# Stepwise Substitutions in a Nanobody Against SphR

Target, alkaline phosphatase synthesis transcriptional regulatory protein SphR from Eubacteriales: MLTGYRCGCDDYIAKPFSVNVLKQKITVLLKRTQNDKAIFKYEGLTVDYDKMLVTINDTECKLTPTEYKLLSYMTTNQGKVLTRSILLEQIWDSDGNYVDENTLSVYIRRLRAKLEKNVAAPQYVRTVFGIGYTLGE

Starting design, a nanobody, numbered sequentially along the chain as the target is: QVQLVESGGGLVQAGGSLRLSCAASGSTFEYLLFGWYRQAPGKERELVAAITGIRGRTYYADSVKGRFTISRDNAKNTVYLQMNSLKPEDTAVYYCAAQYLDEFDLYWGQGTQVTVSS

In silico complex, binder last:
């Protein structure tokens, strides 16, 4: 049983450079903030990607780094069917940590335990019969 | 480990109806997702319909949408496939399959023959 995991990530602060470079970076960041989705919301689930903060029904949900990486990938691909091989590649192979399919099942169970009101009827992390997983509807 | 037993197959005239049943045992029914597959001679096995756990969300292949209905009876641990307006191209061996909510492997029944005469 994987209980008691605690992980939180605070915002990272970028260092300033020269005044002209800083002005350019601030302008680009402001445009990206206005145009890019920085916060995911779906029913009671909220993910603030800038702060790496996850809440369920307005209560902070503490995830390990790998759990957050998995949830972050699924939420940015909301509604897409994510195969087991895609998830294994995206979450573990990109970090050089190749693992088997049992590892994904463990992390899906951990996410569900932290996010779902009823793990037998998941609201957020859903199984797509015979294929893989999806976030929401 | 879940065990699946199909029934209800047979011979039917085009335009007719059949109801397939899949009795599940050996596991907690509410943690299972179910699907019906079919395999016609010389063709690959294809997913026809699927149903989730206690929320009952369904999926249908385009070829059967509007004619077939998958359902589950949680009290009887049984999944059904109601097949209406049957066509000769629906002729196949129909298989019940189950998947645990947090696993990858499918568990299969033995299959039941459905033959639709023209």
């Amino acid at each position: 049983m994987l209980t008691g995991y605690r992980c939180g990530c605070d915002d990272y602060i970028a260092k300033p450079f020269s005044v002209n470079v800083l002005k350019q970076k601030i302008t680009v960041l402001l445009k990206r903030t206005q145009n890019d989705k920085a916060i995911f919301k779906y029913e009671g689930l909220t993910v603030d990607y800038d702060k790496m903060l996850v809440t369920i029904n307005d209560t902070e949900c503490k995830l390990t780094p790998t759990e957050y990486k998995l949830l972050s990938y699924m939420t940015t691909n909301q509604g897409k069917v994510l195969t087991r091989s895609i998830l294994l590649e995206q979450i573990w192979d990109s970090d050089g940590n190749y693992v088997d399919e049992n590892t994904l099942s463990v992390y899906i169970r951990r996410l569900r335990a932290k996010l779902e009101k009823n793990v037998a009827a998941p609201q957020y992390v859903r199984t797509v019969f015979g294929i893989g997983y999806t976030l929401g509807e | 480990q879940v065990q699946l037993v199909e029934s209800g197959g047979g011979l039917v005239q085009a335009g007719g109806s059949l109801r397939l049943s899949c009795a599940a045992s050996g596991s907690t029914f509410e943690y299972l997702l179910f699907g019906w597959y079919r395999q016609a001679p010389g063709k690959e096995r294809e997913l026809v319909a699927a149903i989730t756990g206690i929320r009952g969300r369904t999926y249908y292949a385009d070829s059967v949408k509007g004619r077939f209905t998958i359902s589950r009876d949680n009290a009887k641990n049984t999944v059904y496939l109601q097949m209406n307006s049957l066509k000769p191209e629906d002729t196949a061996v129909y298989y019940c399959a189950a998947q645990y909510l947090d696993e990858f492997d499918l568990y299969w029944g033995q299959g039941t023959q459905v033959t639709v005469s023209s």

Both the complexes and the binding outcomes described here are computed from models of target and binder; none has been measured.

## 1. G35R/R57K/L101Y

This step alters three loops of the nanobody. Gly35 (CDR1) only grazes the target's Phe129. Arg57 (CDR2) forms a salt bridge with the target's Glu137, though it also lies near the like-charged Arg126. Leu101 (CDR3) makes backbone hydrogen bonds to the target's Arg112 and Thr127, while its side chain rests against Ala120 and Pro122. The triple variant underperforms the starting design by a wide margin in silico and is dropped. The model finds no reliable placement for it, so its new contacts cannot be read. A bulky charge replacing glycine near Phe129 may be part of the problem, but the three substitutions are not separated.

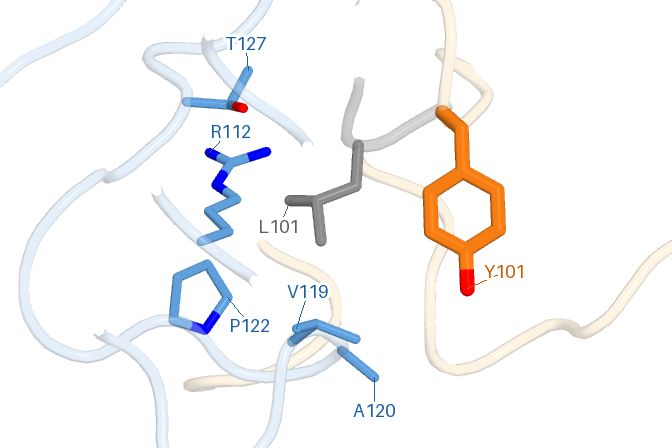
L101Y, with the old side chain in gray, the new one in orange and the target's Arg112, Val119, Ala120, Pro122 and Thr127 in blue, the variant laid onto the earlier pose. The close-ups each come from a single predicted structure, whose polar contacts are dashed; the description keeps to bonds found in a majority of the models.

## 2. L101N

Here Leu101 changes alone, from a greasy side chain to a polar one. Its contacts are those given above: two backbone hydrogen bonds, plus packing on the target's Ala120 and Pro122. In silico, the variant performs on par with the best design so far, still the starting one, which stays in place. Asn101 keeps both backbone hydrogen bonds and the Pro122 contact. Its side chain loses Ala120 but adds hydrogen bonds to Thr127 and the backbone of Val119. Polar contacts probably offset the lost greasy one, although the pose also shifts.

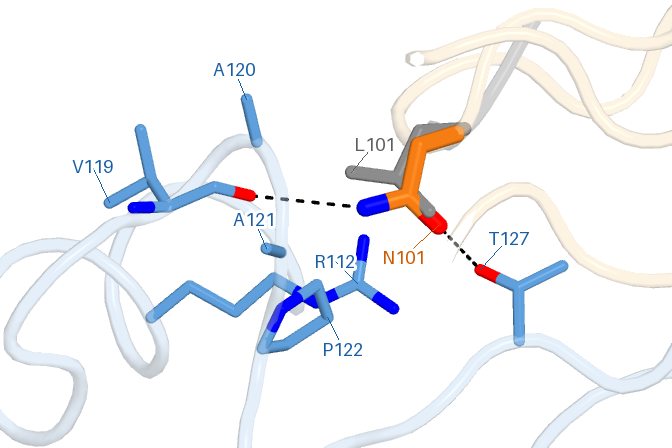
L101N beside the target's Arg112, Val119, Ala120, Ala121, Pro122 and Thr127.

## 3. L33V/E103R/F104P

Leu33 (CDR1) packs against the target's Thr127 and Phe129. In CDR3, Glu103 lies at the edge of Ser105, and Phe104 covers Arg84 and Glu101. The substitutions shorten the first side chain, reverse the charge of the second and replace the aromatic ring of the third with proline. Together they underperform the best design so far in silico, and none is kept. No dependable pose emerges. Smaller side chains at 33 and 104 offer less surface for packing, which may contribute, but the step cannot assign blame.

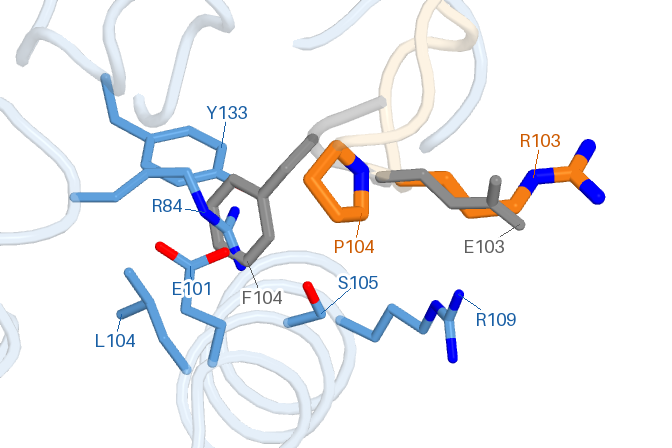
F104P and E103R near the target's Arg84, Glu101, Leu104, Ser105, Arg109 and Tyr133.

## 4. L33F/F104I

The same two hydrophobic positions change again. Leu33, against the target's Thr127 and Phe129, becomes an aromatic phenylalanine; Phe104, over Arg84 and Glu101, becomes the smaller, aliphatic isoleucine. The pair outperforms the starting design by a wide margin in silico, and both substitutions are carried forward. Phe33 keeps its two contacts and adds the target's Pro122. Ile104 leaves Glu101, keeps Arg84 and gains Gly130, Ile131, Gly132 and Tyr133. The binder's Thr52 and Ala97 now also reach Phe129. Broader hydrophobic contact is the likely reason, though the two contributions remain unseparated.

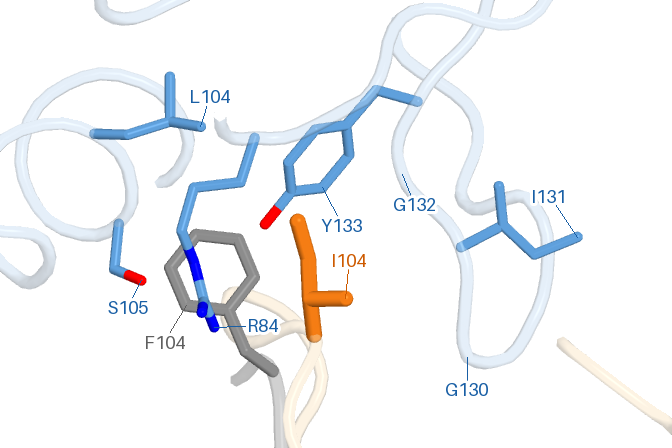
F104I against the target's Arg84, Leu104, Ser105, Gly130, Ile131, Gly132 and Tyr133.

## 5. Y59S

Tyr59, late in CDR2, has no steady contact with the target. The substitution trades its large aromatic ring for a small hydroxyl side chain. In silico, the serine variant outperforms the best design so far, and Y59S joins the carried-forward set. Ser59 does not touch the target steadily either, so the contacts do not explain the gain. An effect within the nanobody is possible but not shown.

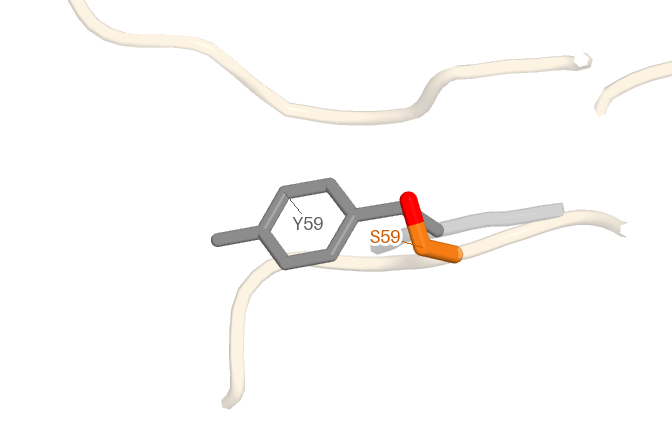
Y59S, with no target residue close enough to be drawn.

## 6. E30K/F34V/I104H

In CDR1, Glu30 brushes the target's Ala120 and Phe34 skims Phe129. Ile104 packs across Arg84, Gly130, Ile131, Gly132 and Tyr133. The substitutions reverse a charge, trim an aromatic residue and put a polar ring at 104. The combination falls far short of the best design so far in silico, and all three are discarded. The modelled pose is too uncertain to show what replaces the old contacts. Histidine is a poorer match than isoleucine for a largely hydrophobic patch, a plausible but unisolated cause.

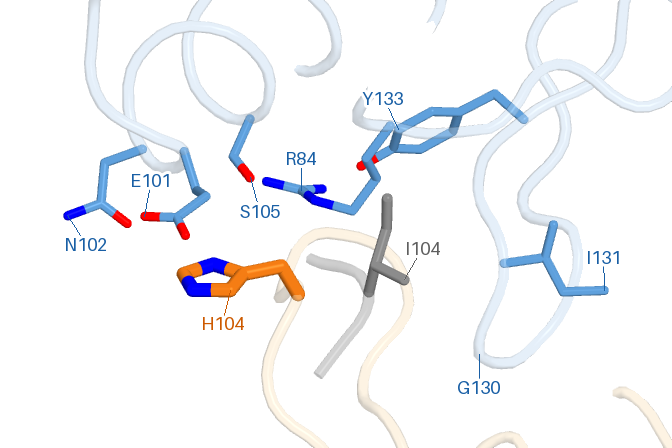
I104H near the target's Arg84, Glu101, Asn102, Ser105, Gly130, Ile131 and Tyr133.

## 7. F33M/R57I/L106Q

Phe33 packs on the target's Pro122, Thr127 and Phe129. Arg57 packs on Arg126 despite their like charges and has a salt bridge with Glu137. Leu106, in CDR3, packs on Phe129 and Gly130. The triple variant underperforms the best design so far by a wide margin in silico, so the earlier residues stay. Met33 loses Pro122, Ile57 has no steady contact, and Gln106 merely skims its old partners. Thr52 and Ala97 also lose Phe129. The decline fits the loss of aromatic, charged and hydrophobic contacts, without ranking them.

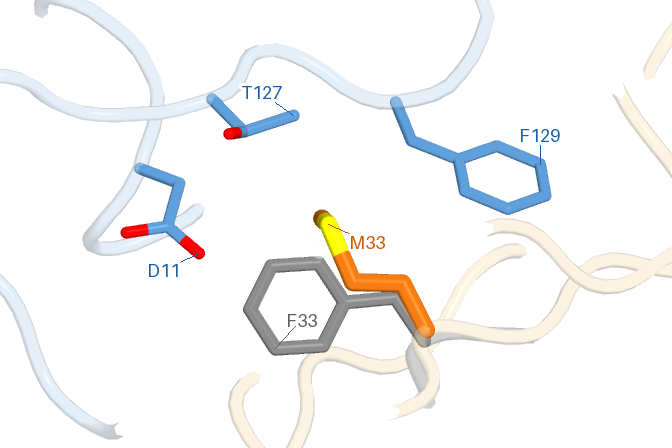
F33M near the target's Asp11, Thr127 and Phe129, with the old binder laid onto the new pose.

## 8. G56L/E103R

Gly56 (CDR2) has no steady target contact, and Glu103 has only marginal ones with the target's Ser105 and Tyr133. One substitution adds a hydrophobic side chain; the other swaps negative charge for positive. Together they underperform the best design so far in silico and are not adopted. Leu56 just reaches Ala121, while Arg103 has the same marginal neighbors as Glu103. Elsewhere, the binder's Ile54 loses a backbone-to-backbone hydrogen bond with Ala120, which may matter, but neither substitution can be singled out.

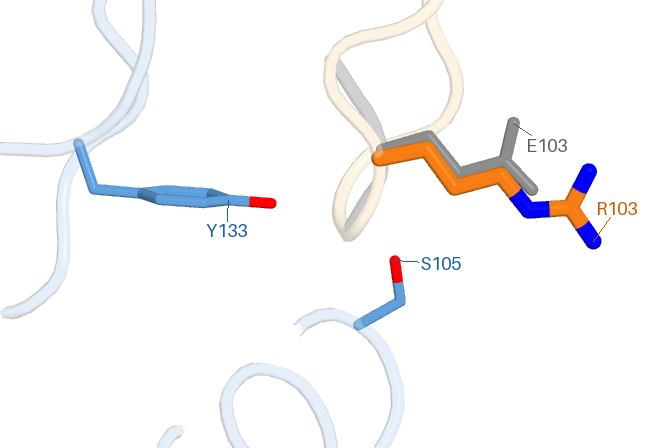
E103R beside the target's Ser105 and Tyr133.

## 9. T28I

Thr28, in CDR1, has no steady contact with the target. The single substitution replaces its polar hydroxyl with a larger, wholly hydrophobic side chain. In silico, it underperforms the best design so far by a wide margin, and threonine is retained. Ile28 also makes no steady contact. Phe33 loses Pro122, while the framework's Leu47 gains Phe129. These modest changes do not clearly account for so large a drop.

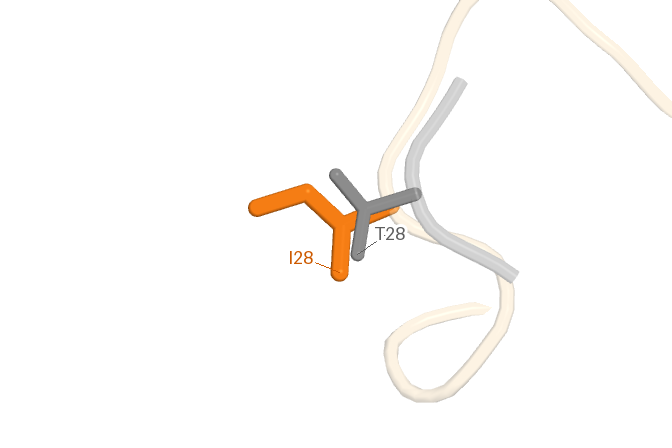
T28I, with no target residue close enough to be drawn.

## 10. T28I/I54P/G56L

T28I returns, now with two CDR2 substitutions. Thr28 and Gly56 have no steady target contacts; Ile54 packs on the target's Ala120 and shares a backbone-to-backbone hydrogen bond with it. The triple variant outperforms the best design so far in silico, and all three substitutions are carried forward. Pro54 packs on Ala121 instead, while Ile28 and Leu56 still touch nothing steadily. Proline's restricted backbone may favor a useful loop shape, but the contacts do not establish this. T28I does poorly alone in the preceding step, so the gain depends on its companions or on the combination.

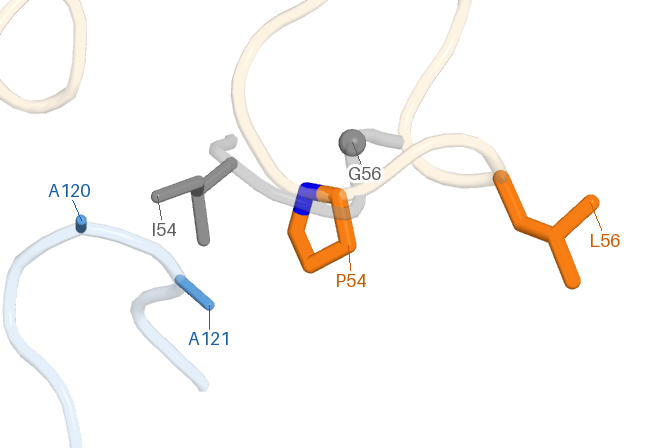
I54P and G56L near the target's Ala120 and Ala121, with the old binder laid onto the new pose.

## 11. T52R/D102R/I104M

Thr52 (CDR2) packs on the target's Phe129. Asp102 (CDR3) makes backbone hydrogen bonds to Ser105 and Tyr133 and a salt bridge with Arg109. Ile104 covers Arg84 and the stretch from Gly130 to Tyr133. The substitutions introduce two arginines and a flexible methionine. This variant trails the best design so far by a wide margin in silico, and none is retained. No trustworthy pose is available. Arg102 would set positive charge against Arg109, a likely penalty, though the other changes may contribute.

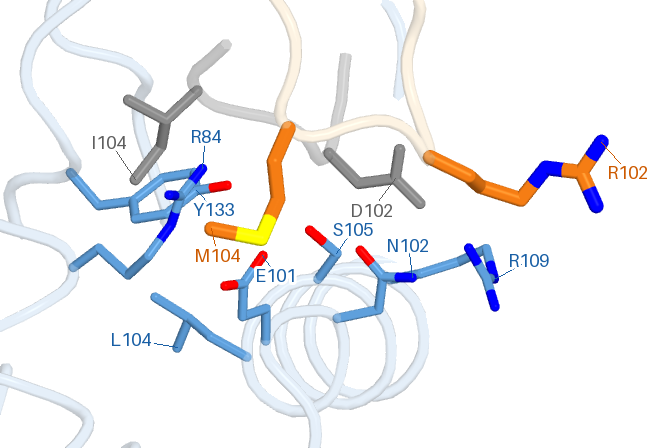
I104M and D102R near the target's Arg84, Glu101, Asn102, Leu104, Ser105, Arg109 and Tyr133, the variant laid onto the earlier pose.

## 12. T52S/G53V/R57S

All three substitutions fall in CDR2. Thr52 packs on the target's Phe129, Gly53 grazes Ala120, and the side chain of Arg57 hydrogen-bonds to the backbone of Pro122 while lying near Arg126. In silico, the set underperforms the best design so far by a wide margin, and the original residues remain. The model gives no firm placement. Serine is smaller than either threonine or arginine, so lost contact at 52 and 57 is a reasonable suspicion, not an isolated cause.

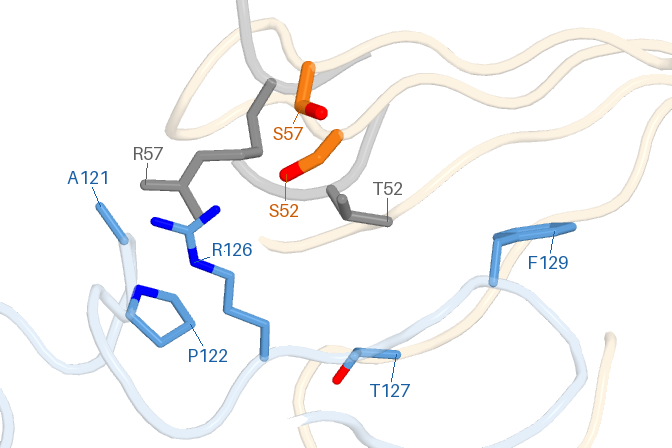
R57S and T52S near the target's Ala121, Pro122, Arg126, Thr127 and Phe129.

## 13. E30F/A98M/D102S

Glu30 grazes the target's Ala120, and Ala98 grazes Phe129. Asp102 contributes its backbone hydrogen bonds to Ser105 and Tyr133 and its salt bridge with Arg109. The first two positions receive larger hydrophobic side chains; the third keeps polarity but loses its charge. The variant does far worse than the best design so far in silico and is set aside. Its pose is unresolved. Serine cannot replace the salt bridge with Arg109, which may explain part of the drop.

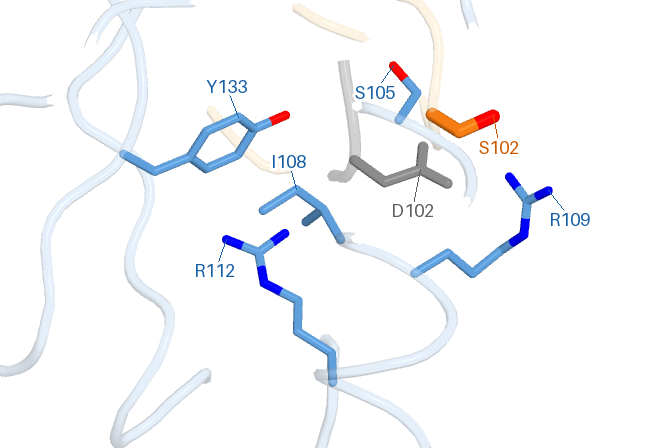
D102S near the target's Ser105, Ile108, Arg109, Arg112 and Tyr133, the variant laid onto the earlier pose.

## 14. T52V/D102I

Thr52, packed on the target's Phe129, becomes a similarly sized but nonpolar valine. Asp102, paired with Arg109, becomes an uncharged isoleucine. Again the result underperforms the best design so far by a wide margin in silico, and neither substitution is kept. The new contacts cannot be assigned with confidence. Loss of the acidic partner for Arg109 is the simplest explanation, but valine's share is unknown.

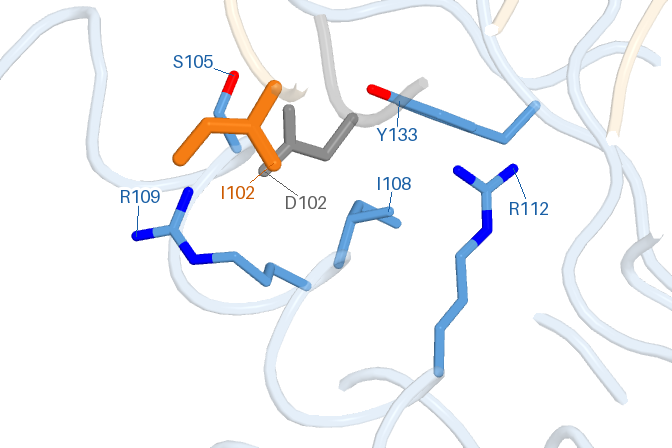
D102I near the target's Ser105, Ile108, Arg109, Arg112 and Tyr133, the variant laid onto the earlier pose.

## 15. T52S/I104P

Thr52 packs on the target's Phe129, and Ile104 on Arg84, Gly130, Ile131, Gly132 and Tyr133. Serine trims the first side chain; proline replaces the second with a compact ring. The pair underperforms the best design so far by a wide margin in silico, leaving that design unchanged. No reliable pose shows the replacement contacts. Proline probably fills the hydrophobic patch less well than isoleucine, although T52S may also contribute.

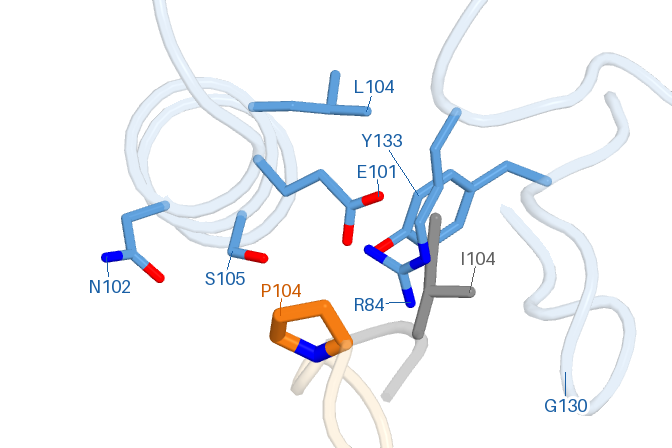
I104P near the target's Arg84, Glu101, Asn102, Leu104, Ser105, Gly130 and Tyr133.

## 16. E103R

Glu103 touches the target's Ser105 and Tyr133 only lightly. This step tests its charge reversal alone. The variant performs on par with the best design so far in silico, so Glu103 remains. Arg103 makes the same light contacts, consistent with a position where charge matters little.

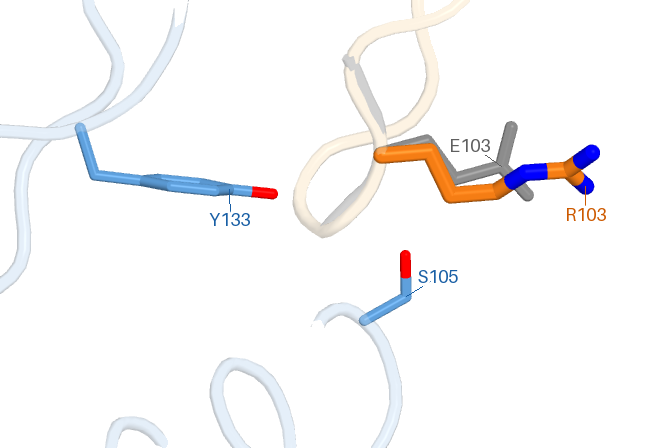
E103R beside the target's Ser105 and Tyr133.

## Final design

The overall best is the design from step 10, carrying T28I, L33F, I54P, G56L, Y59S and F104I. It outperforms the starting design by a wide margin in silico.

Final design: QVQLVESGGGLVQAGGSLRLSCAASGSIFEYLFFGWYRQAPGKERELVAAITGPRLRTSYADSVKGRFTISRDNAKNTVYLQMNSLKPEDTAVYYCAAQYLDEIDLYWGQGTQVTVSS

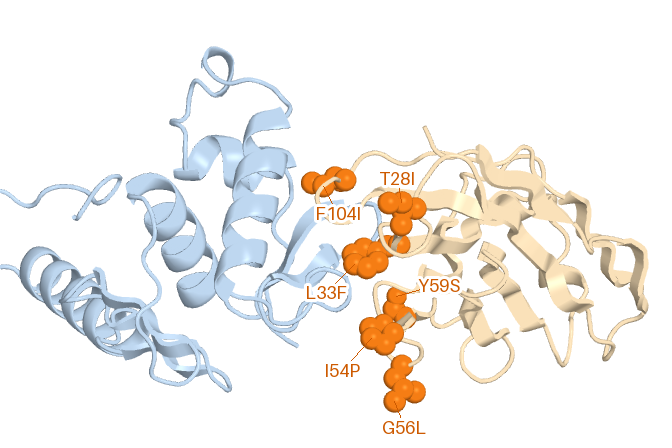
The whole final complex, with the target in pale blue, the binder in pale orange and the side chains that differ from the start as orange spheres.

## What this target wants from a binder

The predictions favor a hydrophobic center around the target's Phe129, bordered by charge pairing. At binder position 33, they favor aromatic phenylalanine; the valine and methionine variants do worse, though always alongside other changes. Position 104 favors isoleucine against Arg84 and the Gly130–Tyr133 stretch; histidine, methionine and proline appear only in losing combinations. Leu106 adds hydrophobic contact.

Position 102 favors an acid facing Arg109. Arginine, serine and isoleucine there all accompany large losses, but never alone. Asp105 likewise pairs with Arg84, though it is untested. Thr52 and Arg57 are best left in place on present evidence, again with their individual effects unresolved.

Position 101 tolerates leucine or asparagine, probably because its backbone supplies key hydrogen bonds. Position 103 accepts either charge when changed alone. Pro54 and Leu56 are favored only as part of a set with Ile28, which should not be introduced by itself. Ser59 helps for reasons the contacts do not reveal. Above all, the predictions advise against placing positive charge opposite Arg109 or giving up hydrophobic cover at 33 and 104.